Q: One phenylalanine sits beside two acidic residues in a loop of this target, a type II toxin-antitoxin system RelE/ParE family toxin from Ekhidna sp.

The target is: MNNYEVEATEAFMNKLLIIIDRIKEDRPTVAKKLRKEILQIVKSLRKMPFRYRQSIYFEDENTRDLIFKGFTIIYEIQNEKVVVFSIVKHQSIP

The starting nanobody is: QVQLVESGGGLVQAEGSLRLSCLVSGDTSNVNSMGWYRQAPGKQREFVARIYSGGDKTYADSVRGRFTISKDNSKKTLYLQMGSLQPEDTAVYYCRLLRRKPYWGQGTQVTVSS

The two are predicted to dock like this:
């Protein structure tokens, strides 16, 4: 069973903060729960990161999309490492 | 479109240093990332280093601490500073630029003698 090292870029964390801060203005409990869920599903990429499809935003076999609750989490597989570098709403272009 | 031209490869003794350059020509708008890959004879091409448009850098474990990726946007040039070179670093090194699709250079040979 291959475990990948998972890391998130500063760009991803900044985009996540913006999303969470917008929700927190009206629904702070939902925002806190969503942040936790997103970080947990990102960590799950340590196992079988090729299970999600190639990104619709990039023509690159190693760049993949994880769709969660209306968000697309975009990551790249780099040898035995997974780098999560973006998160977008479905209507956004990265 | 986009063209990438690598330079700076060559023959160097173990523990030596080289600096690779990759000149980018064409449309560089909306670049997601740039990076370096390498391919040794008889092996698959492997990731070496990447710099994202926001400045984040990532490295293969085999080169971390020895190699440094950087870019100069005014010169449209990507660099790979390679230090403490070992014979196992011998490979053709490729520059890669990712917009929506990847663009590759033709590669530059690095040979590290023992």
């Amino acid at each position: 069973m291959n475990n990948y090292e998972v890391e998130a870029t500063e760009a991803f964390m900044n985009k996540l903060l913006i999303i969470i801060d917008r929700i927190k203005e009206d629904r702070p409990t939902v925002a806190k729960k969503l942040r936790k869920e997103i970080l947990q599903i990102v960590k799950s990429l340590r196992k079988m990161p090729f299970r999600y499809r190639q990104s619709i935003y990039f023509e690159d076999e190693n760049t993949r999309d994880l769709i969660f609750k209306g968000f697309t989490i975009i990551y790249e597989i780099q040898n035995e490492k997974v780098v999560v570098f973006s998160i977008v709403k479905h209507q956004s272009i990265p | 479109q986009v063209q990438l031209v690598e330079s700076g490869g060559g023959l160097v003794q173990a523990e030596g240093s080289l600096r690779l350059s990759c000149l980018v020509s064409g449309d560089t708008s909306n670049v997601n990332s740039m990076g370096w890959y390498r391919q040794a004879p008889g092996k698959q091409r492997e990731f070496v280093a990447r710099i994202y448009s926001g400045g984040d850098k990532t490295y293969a474990d085999s080169v971390r601490g020895r190699f440094t990726i950087s870019k100069d946007n005014s010169k449209k040039t990507l660099y790979l500073q390679m230090g403490s070179l070992q014979p196992e670093d011998t490979a053709v090194y490729y520059c890669r630029l990712l917009r929506r699709k990847p663009y590759w250079g033709q590669g530059t040979q690095v040979t590290v003698s023992s």

Where do they meet?

A: The site spans that phenylalanine, F58, its neighbours E59 and D60, and strand residues including E76, Q78, V83 and F85. All structures and effects here come from computation, not experiment. Numbering is sequential along each chain, with no antibody scheme.

Q: What happens with the binder changes Y52F and T58Q, both in CDR2?

A: Y52 hydrogen-bonds to target E76 and Q78 and lies against V83 and F85, while T58 bonds to Q78 and touches V83. Together the changes are expected to reduce affinity sharply. No reliable pose emerges. Disrupted hydrogen bonds may be responsible, but this candidate cannot separate the two changes.

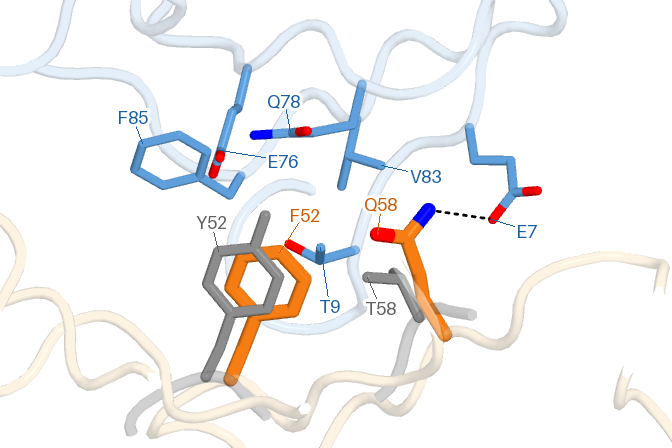
Y52F and T58Q, with old side chains gray, new ones orange, and target residues including E76, Q78 and V83 blue. Dashes in these pictures mark polar contacts in a single prediction; the text goes by what most predictions agree on, which may be fewer bonds.

Q: And P102H, in CDR3?

A: P102 only grazes target E59, yet histidine is expected to reduce affinity greatly. The binder's placement becomes uncertain. So faint a contact explains little, though proline may help shape the loop.

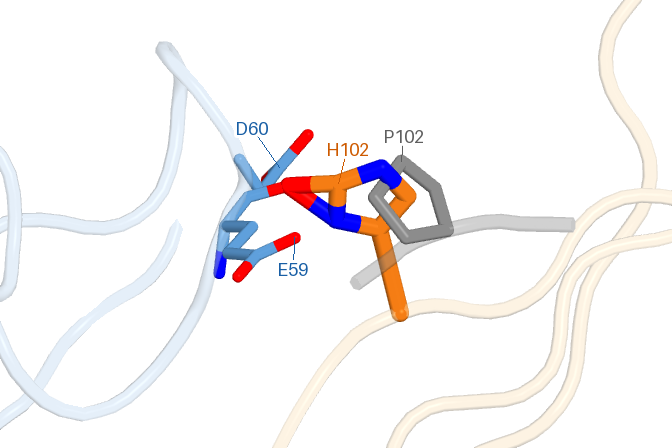
P102H with target E59 and D60.

Q: What about N32V, in CDR1?

A: N32 rests against target F58. A large reduction in affinity is expected, with no dependable pose. Valine might seem a natural partner for an aromatic ring, but asparagine's shape or polarity apparently matters.

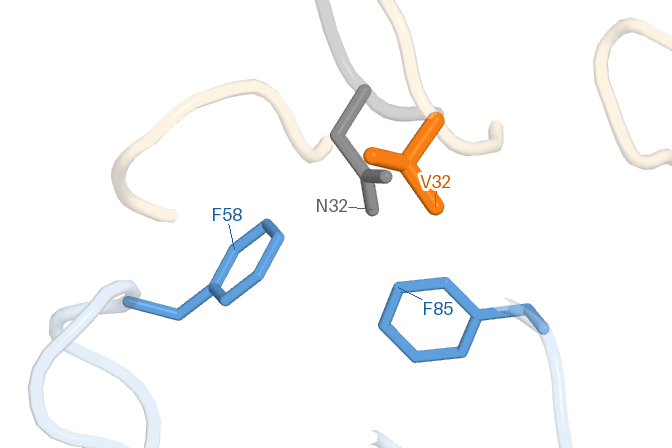
N32V with target F58 and F85.

Q: How does R100M fare, in CDR3?

A: R100 hydrogen-bonds to the target backbone at I56, Y57 and E59, and forms a salt bridge with E59. Methionine is expected to reduce affinity severely. Its contacts are unresolved, but losing arginine's charge and side-chain hydrogen-bond donors is a likely cause.

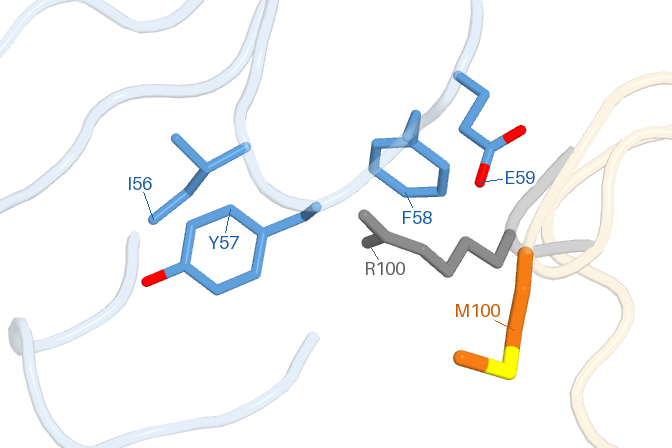
R100M laid onto the parent sequence's pose, with target I56, Y57, F58 and E59.

Q: Suppose Y52V is the only change?

A: Y52 reaches both polar and hydrophobic residues on the target's strands. Valine is expected to reduce affinity steeply, and yields no trustworthy pose. It is probably too short to cover that surface, and it has no hydroxyl.

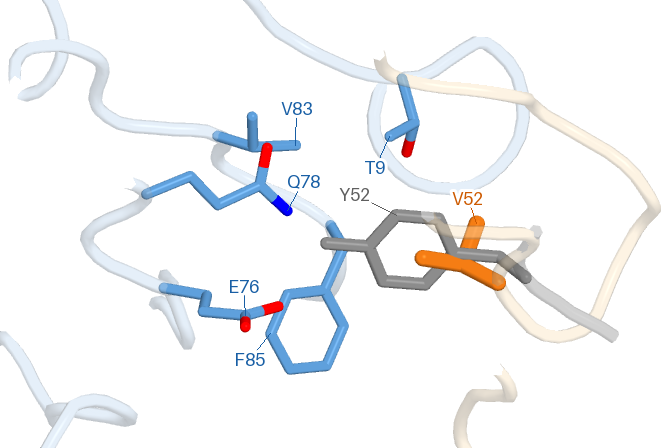
Y52V laid onto the parent sequence's pose, with target E76, Q78, V83 and F85.

Q: And R100F?

A: This replaces the arginine that holds the target loop from I56 to E59. Expected affinity is again greatly reduced, and the pose is uncertain. Taken with methionine, this suggests that hydrophobic bulk cannot replace those polar contacts.

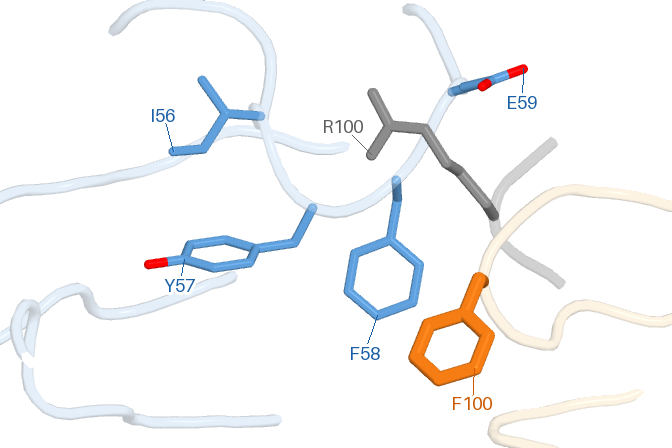
R100F with target I56, Y57, F58 and E59.

Q: What does R50K do, in CDR2?

A: R50 lies against target E76 and forms a salt bridge with it. Lysine is expected to enhance affinity, so this candidate becomes the parent sequence, the basis for further changes and comparisons. K50 keeps both interactions, so the contacts do not explain the gain. Perhaps its smaller charged tip fits better.

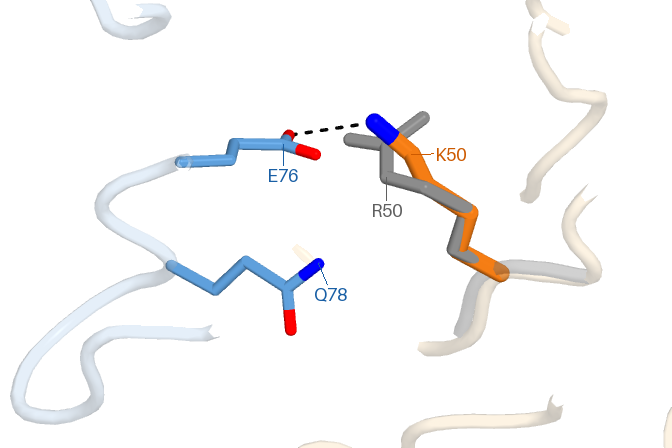
R50K with target E76 and Q78.

Q: What about L98N, in CDR3?

A: L98 sits against target F58. Asparagine is expected to reduce affinity substantially. No convincing pose remains, plausibly because a polar amide covers the ring poorly.

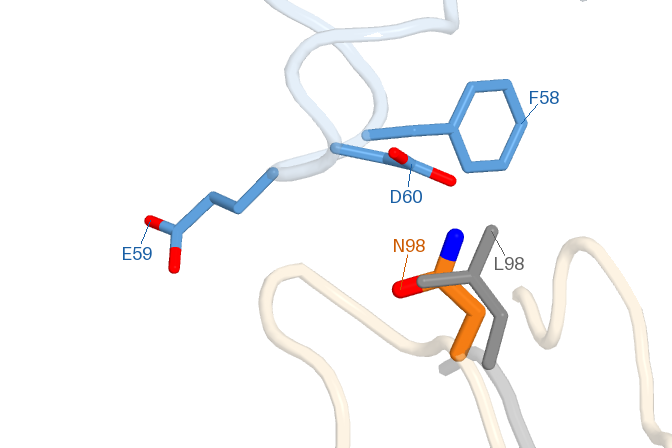
L98N with target F58, E59 and D60.

Q: How about M34L together with R99K?

A: M34, in CDR1, has no persistent target contact, and R99, in CDR3, just brushes target F58. The pair is expected to enhance affinity, and both join the parent sequence. L34 still lacks a stable contact and K99 still brushes F58, so the gain is unexplained and neither change can be credited alone.

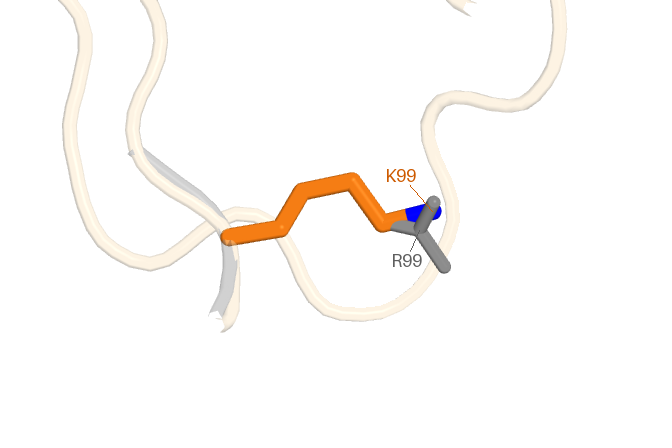
R99K, with no target residue near enough to draw.

Q: And Y52F combined with P102D?

A: Y52 bonds to target E76 and Q78, while P102 skims E59. This candidate is expected to reduce affinity strongly. F52 lies against target T9, V83 and F85 but makes neither hydrogen bond. D102 brings negative charge near target D60, and binder R100 loses its bond to the backbone of target Y57. Both lost bonds and repulsion could contribute.

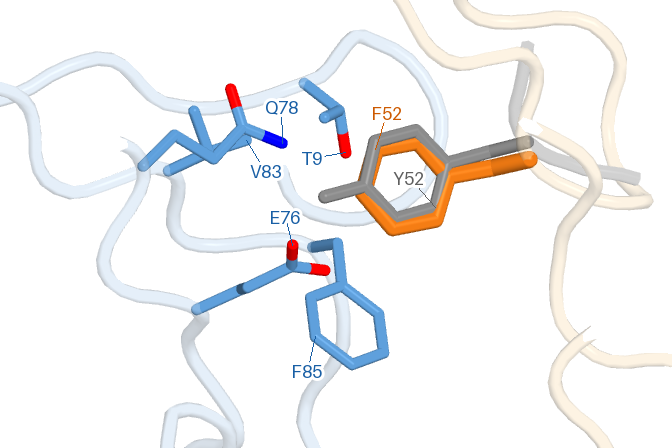
Y52F with target T9, E76, Q78, V83 and F85.

Q: What comes of G54S, in CDR2?

A: G54 makes no lasting contact with the target. Serine is expected to enhance affinity and is carried into the parent sequence. It lightly touches target A11, in a helix. That is a thin explanation, though replacing a flexible glycine might also steady CDR2.

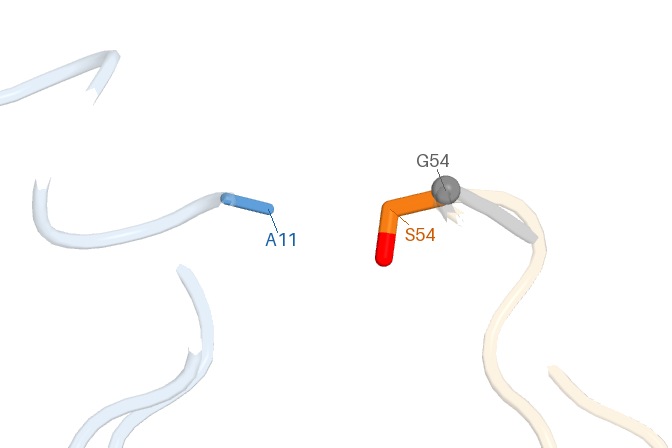
G54S with target A11.

Q: And D56Y, in the same loop?

A: D56 nestles against target T9 and E10 and hydrogen-bonds to the backbone of E10 and A11, despite sharing E10's charge. Tyrosine is expected to reduce affinity drastically, leaving no reliable pose. A small carboxylate suits backbone NH groups, which probably outweighs the repulsion.

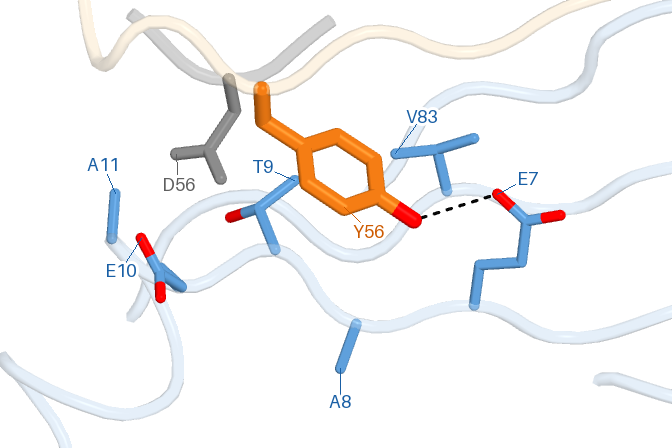
D56Y with target T9, E10 and A11.

Q: What does T58Q do by itself?

A: Binder T58 bonds to target Q78 and touches V83. A large reduction in affinity is expected. Glutamine keeps the V83 contact but loses the hydrogen bond, probably because its longer side chain misplaces the polar group.

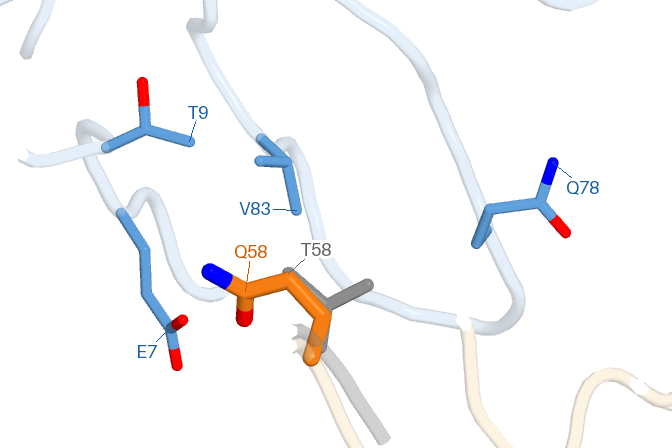
T58Q with target E7, T9, Q78 and V83.

Q: How does L98K compare with the parent sequence?

A: L98 leans on target F58 in the acidic loop. Lysine is expected to reduce affinity heavily, and the binder cannot be placed with confidence. As with asparagine, the likely cost is the loss of a hydrophobic partner for the ring.

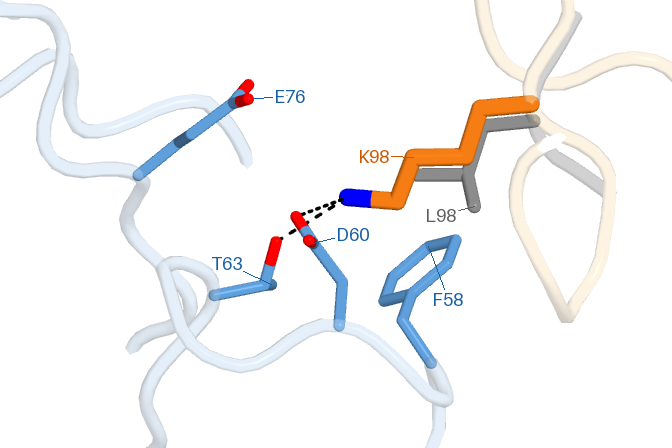
L98K with target F58, D60, T63 and E76.

Q: What if K50R restores the original arginine?

A: K50 touches target E76 and pairs with its charge. The reversal is expected to reduce affinity sharply. Arginine makes the same contacts, so they offer no explanation, but lysine is now preferred in two sequence backgrounds.

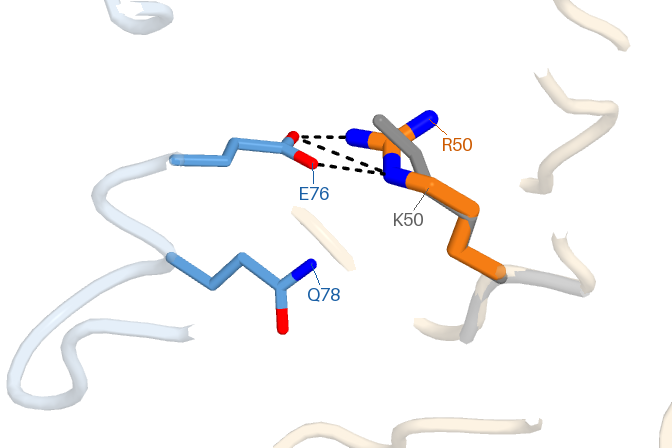
K50R with target E76 and Q78.

Q: And K99N with K101I, in CDR3?

A: K99 grazes target F58, and K101 rests on E59. Expected affinity is essentially unchanged, so the parent sequence stays. N99 still grazes F58, I101 only brushes E59, and binder P102 now settles against E59, possibly compensating.

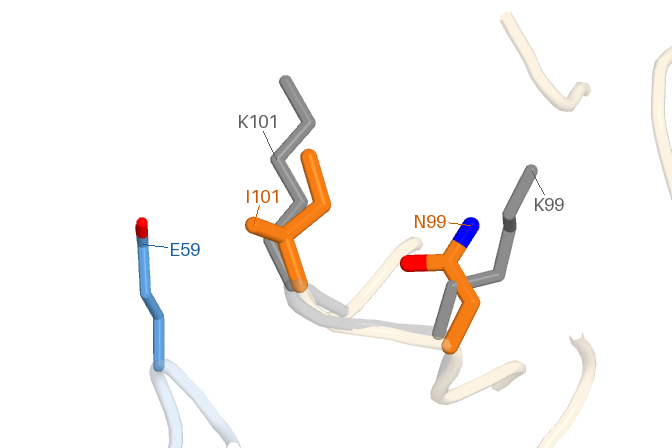
K99N and K101I with target E59.

Q: Which candidate is best overall?

A: The one carrying M34L, R50K, G54S and R99K. Together these are expected to enhance affinity greatly over the start, and the interface is predicted with confidence.

Its sequence is: QVQLVESGGGLVQAEGSLRLSCLVSGDTSNVNSLGWYRQAPGKQREFVAKIYSSGDKTYADSVRGRFTISKDNSKKTLYLQMGSLQPEDTAVYYCRLLKRKPYWGQGTQVTVSS

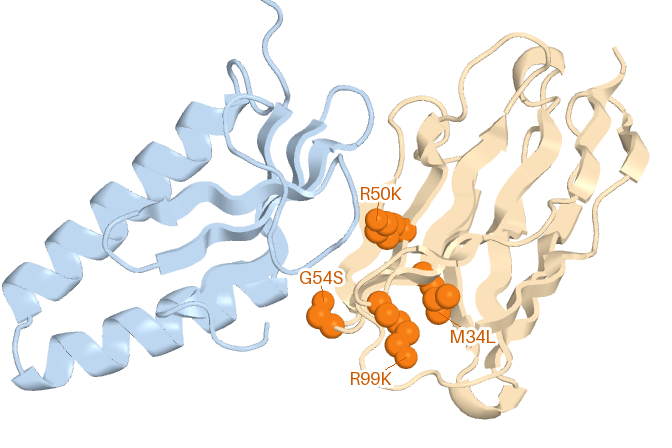
The final complex, with the target pale blue, the binder pale orange, and side chains that differ from the start as orange spheres.

Q: So what does this target want from a binder?

A: In CDR2, the predictions favor lysine at 50 opposite target E76, and tyrosine at 52, its ring on target V83 and F85 and its hydroxyl bonded to E76 and Q78. They favor aspartate at 56 for the target backbone at E10 and A11, threonine at 58 for target Q78, and serine over glycine at 54.

Against the target's loop, they favor binder N32 and the hydrophobic L98 around F58, with binder R100 holding the backbone and the charge of E59. Binder positions 99 and 101 appear more tolerant.

They disfavor arginine at 50, longer or bulkier side chains at 56 and 58, valine at 32, polar residues at 98 and hydrophobic ones at 100. Every candidate that replaces Y52 or P102 is also expected to reduce affinity greatly.